Scientist: The target is a phage protein, with this sequence: MQLTIKNKDLNTLYRVLDKIKITNMRANRGRAKLLAKVVDKINEYAKDETDLIDMYAAKDKDDKFVIDEHKNIKLADPAKLDELNDLLNELADEEIVIKGGEYSKRFIDFLNFLEECEDEFTSSEIILIDNILEQFEESKKGE

The starting design is an antibody Fv: VH: EVQLQQSGPELVKPGASVKMSCKASGYTFTMDYIHWVKQKPGQGLEWIGYIKTVLGTTKYNEKFKGKATLTSDKSSSTAYMELSSLTSEDSAVYYCARHKSMQYWGQGTLVTVSA VL: DIVMTQSPATLSVTPGDRVSLSCRASQSIYNDLHWYRQKSHESPRLLIKYADQSLSGIPSRFSGSGSGSDFTLSINSVEPEDVGVYYCQNDFAYPVTFGSGTKLEIK

Predicted complex (target, then binder):
Amino acid sequence: MQLTIKNKDLNTLYRVLDKIKITNMRANRGRAKLLAKVVDKINEYAKDETDLIDMYAAKDKDDKFVIDEHKNIKLADPAKLDELNDLLNELADEEIVIKGGEYSKRFIDFLNFLEECEDEFTSSEIILIDNILEQFEESKKGE
Amino acid sequence: EVQLQQSGPELVKPGASVKMSCKASGYTFTMDYIHWVKQKPGQGLEWIGYIKTVLGTTKYNEKFKGKATLTSDKSSSTAYMELSSLTSEDSAVYYCARHKSMQYWGQGTLVTVSA
Amino acid sequence: DIVMTQSPATLSVTPGDRVSLSCRASQSIYNDLHWYRQKSHESPRLLIKYADQSLSGIPSRFSGSGSGSDFTLSINSVEPEDVGVYYCQNDFAYPVTFGSGTKLEIK
Repeated sequence: MQLTIKNKDLNTLYRVLDKIKITNMRANRGRAKLLAKVVDKINEYAKDETDLIDMYAAKDKDDKFVIDEHKNIKLADPAKLDELNDLLNELADEEIVIKGGEYSKRFIDFLNFLEECEDEFTSSEIILIDNILEQFEESKKGE
Repeated sequence: EVQLQQSGPELVKPGASVKMSCKASGYTFTMDYIHWVKQKPGQGLEWIGYIKTVLGTTKYNEKFKGKATLTSDKSSSTAYMELSSLTSEDSAVYYCARHKSMQYWGQGTLVTVSA
Repeated sequence: DIVMTQSPATLSVTPGDRVSLSCRASQSIYNDLHWYRQKSHESPRLLIKYADQSLSGIPSRFSGSGSGSDFTLSINSVEPEDVGVYYCQNDFAYPVTFGSGTKLEIK
């Protein structure tokens, strides 16, 4: 069992996993294991963002980022703003894979619960959940 | 208090089409599946397909592709099924059912195809 | 398509009897199996979902067991109101498929 998620959707997935009320113990354990993996991917994404920004950021004599009056990081070369934004957007659209590994049965328990849950979600959360559930259905055909 | 109210019985001629409705009331589910199930008199249950009413996406049993068309109108909380090119094999009660596991069922719509 | 095979086709019992209804899938469907009861002239009613999960409003005498390809619905003390046809349903792979049913009758 594995899920493919874009970096930009990780925070939405975190919010979904965090707010769902689960009374089924097998499904709740699956949620907990999935949530731990999502947190790891969020931290990796945050580090990759910081590394990109570090390559373009203006730095003072103490090698610290220069912050403008609006609390934004100043670029060393303002003409490269579009280049940095393109790289950040590319990173945001990058797909990562979350594998169940030894927890794949627990992920299946959670995904079966998610198909049946009655919680309210925003439109962006529904789109993400639908994508995840469609991947789940396709994985059943391949197994 | 989730309820599904289906449209009334239909008597139709071979070759015609019929469109029936399934109106949902009560809680709105964000993963809102509406399934359609066929049951000929004295026979078992046959799944036609579902519609995910929020996104409008559908899944069909291959047997019913070209026969059944599933649509929905979220503003009225109503799902629809249209059956085309009717034959006597289409005479049945047609149920709608809500939720992935089909927890909530409508009362059924009787379709009779008669010359 | 996954074939769901139910046995027996008909079961005649006395009120108070403990009964078991069998459902077999033509391949493993894990626990993606649901049970329904349909009384005469009524819609089907979901009794058990995901093989063994109970539902609010369903009498506790109904229980489900099994996984993989072999499933059982148990009624531990049959009541006269339990007369009807019982269907199992595959929810693992498309198309969704139902068994042919087990008719429960009172002697």

How does it sit?

Colleague: All structures and binding outcomes here come from computation, not measurement. Numbering runs sequentially along each chain. The Fv lies across a largely helical, acidic face of the target. Heavy-chain CDR-H3 meets target E115 and E116, while CDR-H1 and CDR-H2 cover I126 and D130. The light chain also reaches E116, along with R26, N112, E137 and K140.

Scientist: Briefly: heavy-chain S101R with light-chain F92Y, and binding?

Colleague: The pair is predicted to impair it. S101 hydrogen-bonds to target E116 through both backbone and side chain, and F92 rests on target K140. The variant has no reliable placement. Arginine may be too bulky despite its attractive charge, but the swaps aren't separated.

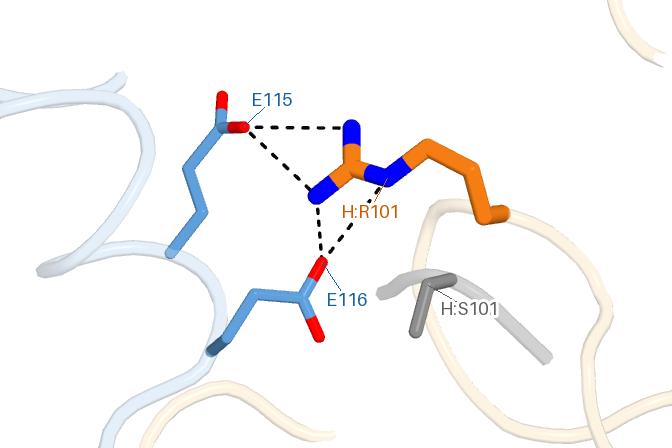
Heavy-chain S101R beside target E115 and E116, with the old side chain gray, the new one orange and target residues blue. The close-ups each come from a single predicted structure, whose polar contacts are dashed; the text follows the consensus of the predictions, so the two can differ.

Scientist: What are heavy-chain T30I and K52P likely to do?

Colleague: Likely diminish binding, and the pose becomes uncertain. In the baseline, T30 touches target I126, and K52 forms salt bridges with target D130 and E134. Proline cannot supply that charge and may distort the loop.

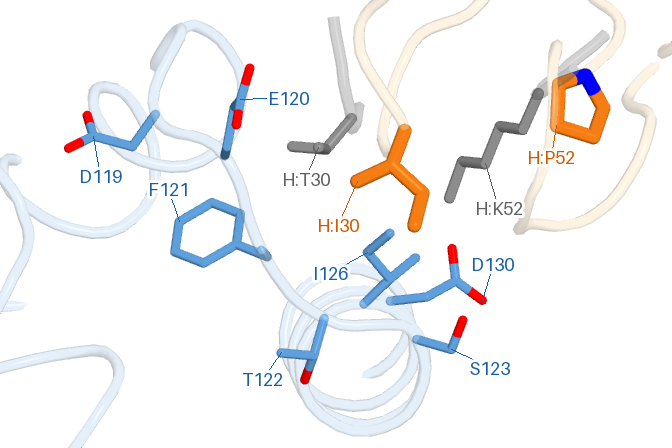
Heavy-chain T30I and K52P, laid onto the earlier pose, near target E120, I126 and D130.

Scientist: Should I prioritize heavy-chain H99K with light-chain F92K?

Colleague: Yes, predicted binding rises, and this becomes the baseline. K99 keeps histidine's hydrogen bond to the target E116 backbone and adds a salt bridge with E118. A long, positive side chain plausibly suits this acidic pocket. K92 still lies against target K140 and also reaches E143, so either swap could contribute.

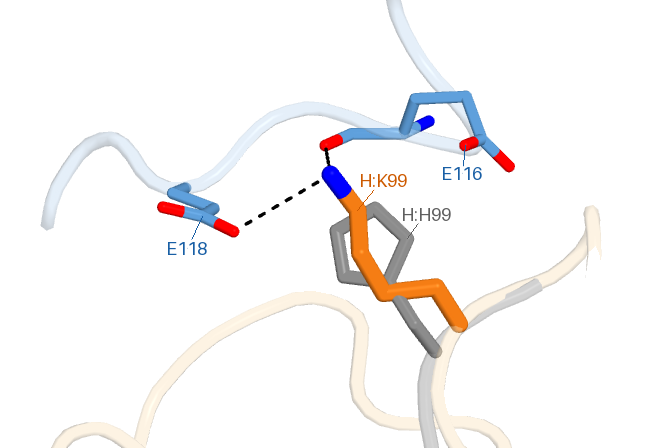
Heavy-chain H99K with target E116 and E118.

Scientist: With heavy-chain S101G and light-chain Y30H, would it hold on more firmly?

Colleague: No, far less firmly in the prediction, with no dependable pose. Glycine removes the hydroxyl that bonds to target E116 and may loosen the loop. Histidine replaces a tyrosine that lies against target K105 and I108 and hydrogen-bonds to D109.

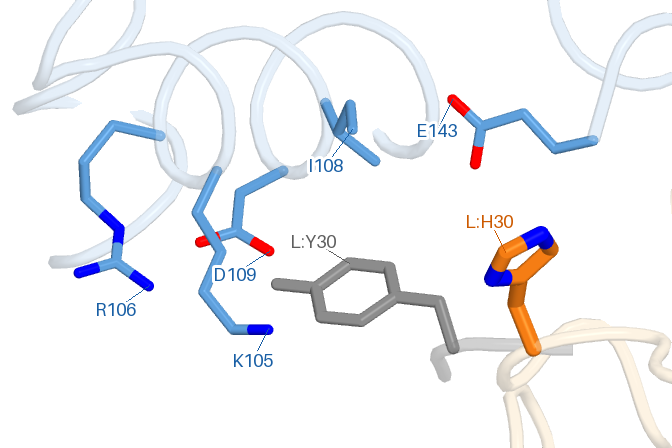
Light-chain Y30H near target K105, I108 and D109.

Scientist: Would a variant with light-chain Y50W and D52S lose grip?

Colleague: Yes, its modelled grip loosens. Y50 sits against target N112 and E116, whereas tryptophan keeps only N112. Serine gives up the salt bridge from D52 to target R26.

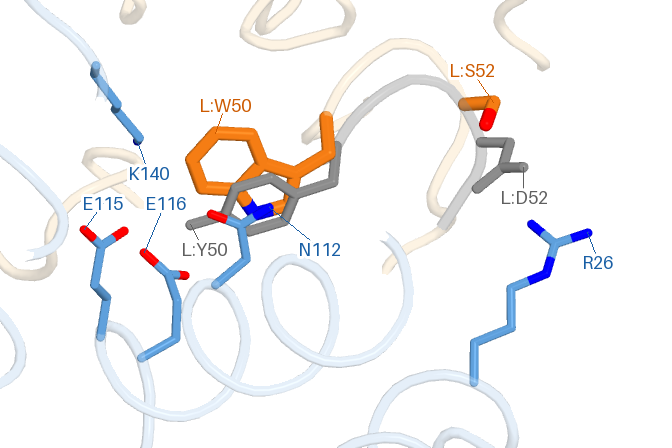
Light-chain Y50W and D52S with target R26, N112 and E116.

Scientist: Does heavy-chain Y104M with light-chain D52N favour binding or disfavour it?

Colleague: The prediction disfavours it. Y104 grazes target E118, and methionine makes no lasting contact. Asparagine has aspartate's shape without its charge, and the bridge to target R26 goes. A new bridge from heavy-chain R98 to E118 apparently doesn't compensate.

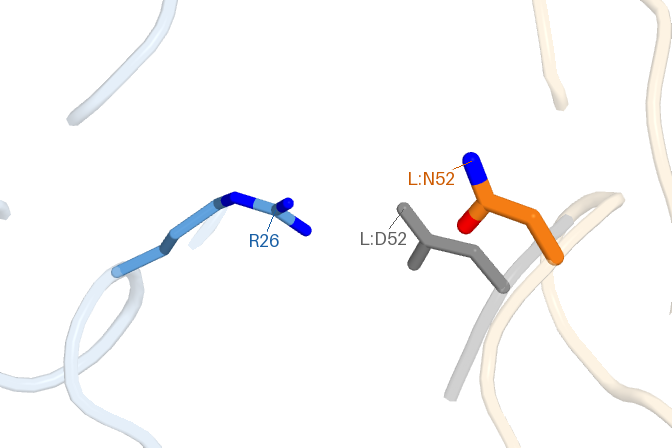
Light-chain D52N near target R26.

Scientist: Briefly: heavy-chain Y27H with light-chain Y50A?

Colleague: That impairs predicted binding. Y27 leans on target E118 and hydrogen-bonds to its backbone, while Y50 covers N112 and E116. Neither replacement holds a contact, probably because both are too short.

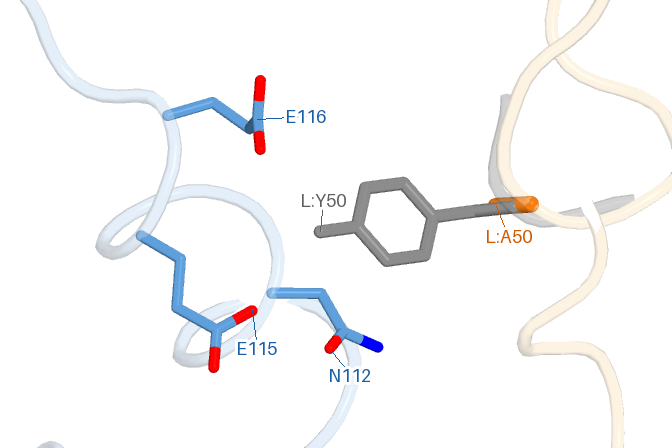
Light-chain Y50A near target N112, E115 and E116.

Scientist: What's heavy-chain S101Y with light-chain Y94L likely to do?

Colleague: Likely diminish binding sharply, and no trustworthy pose emerges. Leucine cannot make Y94's hydrogen bond to target E137, and a ring may not fit where S101 meets E116. Arginine, glycine and tyrosine at heavy-chain 101 all accompany an uncertain pose, hinting that a small hydroxyl side chain matters.

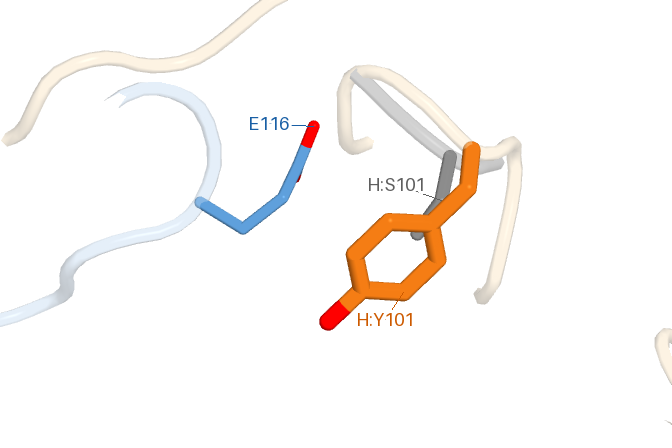
Heavy-chain S101Y beside target E116.

Scientist: Should I prioritize heavy-chain Y27I, Y33F and S101T with light-chain Y50M?

Colleague: No, predicted binding falls. T101 preserves both hydrogen bonds to target E116, consistent with that hint. But I27 loses target E118, F33 drops tyrosine's faint contacts with E115 and L133, and M50 only brushes N112. Light-chain K49 also loses its bridge to E116.

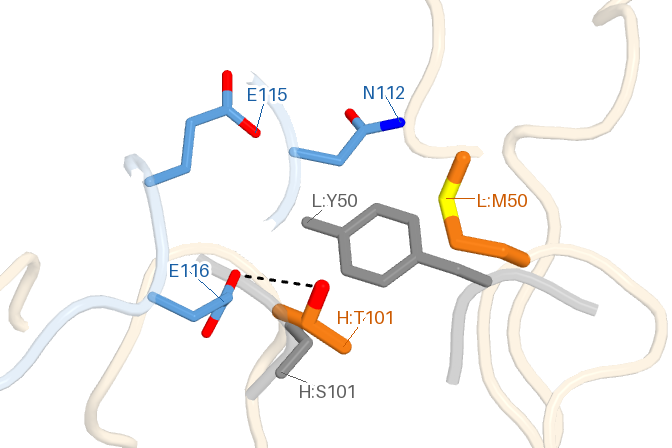
Light-chain Y50M and heavy-chain S101T with target N112, E115 and E116.

Scientist: With heavy-chain T30S and light-chain D32Y, would it hold on more firmly?

Colleague: Yes, more firmly as modelled, and both carry forward. Y32 gives up aspartate's salt bridge to target K140, but keeps the hydrogen bond to N112 and lies against both residues. S30 trades packing on target E120 for light touches nearby, while heavy-chain M31 settles onto target F121 and I126. The added packing may outweigh the lost bridges, which include light-chain D52's to R26.

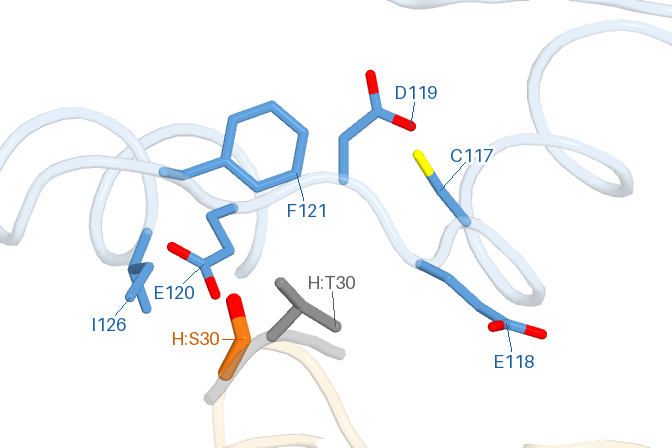
Heavy-chain T30S near target D119, E120, F121 and I126.

Scientist: Would heavy-chain T28S and Y33F with light-chain K92Y and Y94F cost it grip?

Colleague: No, predicted grip stays about the same, so the baseline stands. S28 loses a hydrogen bond to target E120, and F33 still skims E115. F94 stays against target E137 without its hydrogen bond. Y92 keeps lysine's bond to the K140 backbone and adds packing there. The lost bonds may matter little, or be offset.

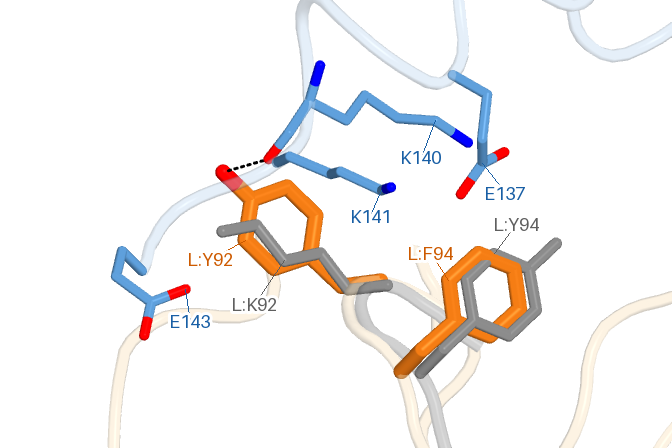
Light-chain K92Y and Y94F with target E137 and K140.

Scientist: Do light-chain Y30R and Y32K favour binding?

Colleague: They disfavour it, by prediction, despite two new salt bridges. R30 pairs with target E143, which tyrosine merely touches, and K32 pairs with E115. However, K32 loses the ring's packing on N112 and K140 and puts positive charge beside K140, a plausible cost.

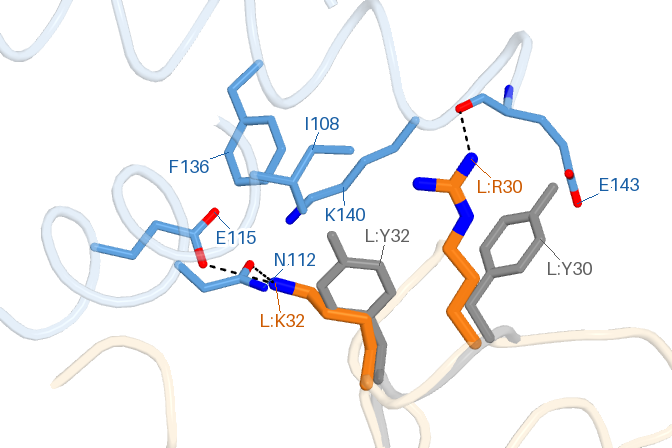
Light-chain Y32K and Y30R with target N112, E115, K140 and E143.

Scientist: Briefly: heavy-chain Y33R with light-chain Y30A, K92L and Y94L?

Colleague: Together they improve predicted binding and become the baseline. R33 turns a marginal contact with target E115 into a salt bridge. L92 exchanges the hydrogen bond to K140's backbone for packing, while A30 and L94 let go of E143 and E137. The bridge is a plausible contributor, though it isn't isolated. Since Y94L is tolerated here, S101Y looks the likelier cause of the earlier large drop.

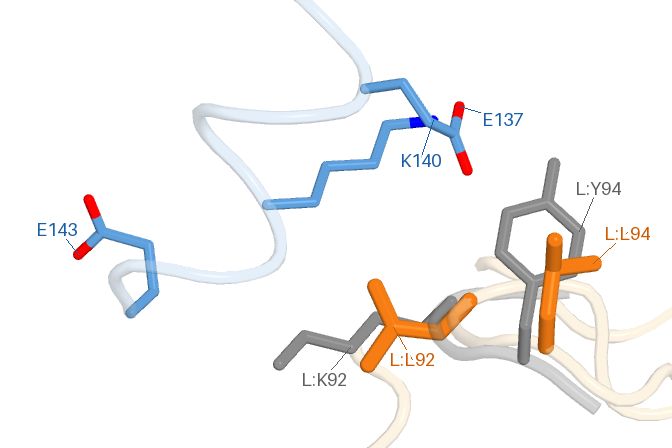
Light-chain K92L and Y94L near target E137, K140 and E143.

Scientist: What's heavy-chain Y104M with light-chain Y50F likely to do?

Colleague: Likely diminish binding. In this baseline, Y104 packs against and hydrogen-bonds to target E118, and Y50 does likewise with E116. Methionine loses E118, and phenylalanine retains only N112. New bonds from heavy-chain R33 to E137 and Q103 to E116 don't seem to make up for it.

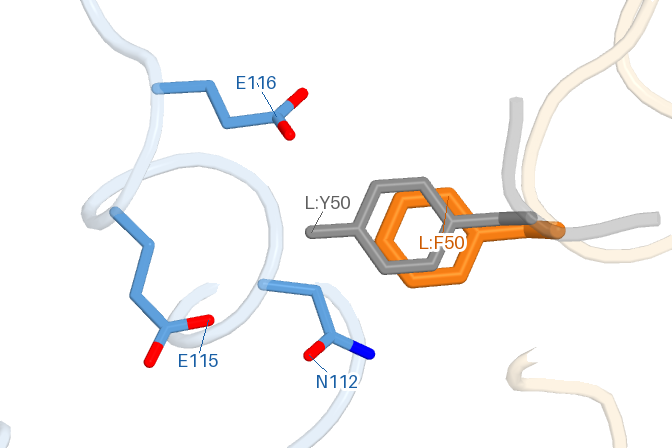
Light-chain Y50F with target N112, E115 and E116.

Scientist: Which design comes out best overall?

Colleague: The one with heavy-chain T30S, Y33R and H99K and light-chain Y30A, D32Y, F92L and Y94L. It is predicted to bind far better than the start, with moderate confidence in its interface.

Its sequence is: VH: EVQLQQSGPELVKPGASVKMSCKASGYTFSMDRIHWVKQKPGQGLEWIGYIKTVLGTTKYNEKFKGKATLTSDKSSSTAYMELSSLTSEDSAVYYCARKKSMQYWGQGTLVTVSA VL: DIVMTQSPATLSVTPGDRVSLSCRASQSIANYLHWYRQKSHESPRLLIKYADQSLSGIPSRFSGSGSGSDFTLSINSVEPEDVGVYYCQNDLALPVTFGSGTKLEIK

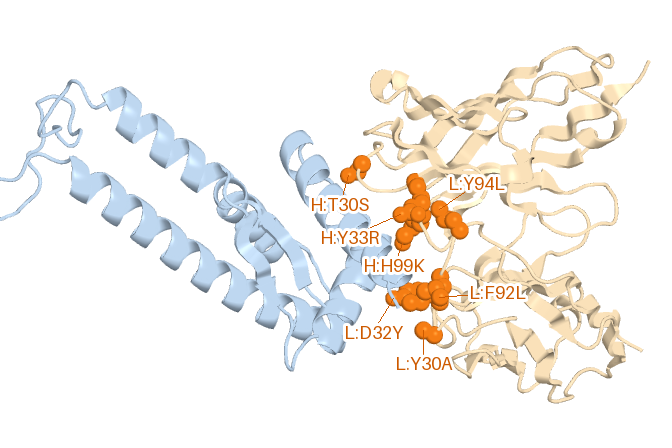
The final complex, with the target pale blue, the binder pale orange and side chains that differ from the start as orange spheres.

Scientist: So what does this target want from a binder?

Colleague: The predictions favour positive side chains aimed at its acidic residues: heavy-chain R33 at E115, K99 at E116 and E118, and K52 at D130 and E134, plus light-chain K49 at E116. They also favour hydroxyls at that acidic centre, with a small one at heavy-chain 101 and tyrosines at heavy-chain 104 and light-chain 50.

Around it, they favour packing. Heavy-chain M31, V54 and L55 cover the hydrophobic patch around target I126, while light-chain Y32 and L92 lie against K140.

They argue against bulk or glycine at heavy-chain 101, proline at heavy-chain 52, lysine at light-chain 32, and replacing heavy-chain Y27, Y104 or light-chain Y50. Every variant combines swaps, so each single-position preference remains an inference.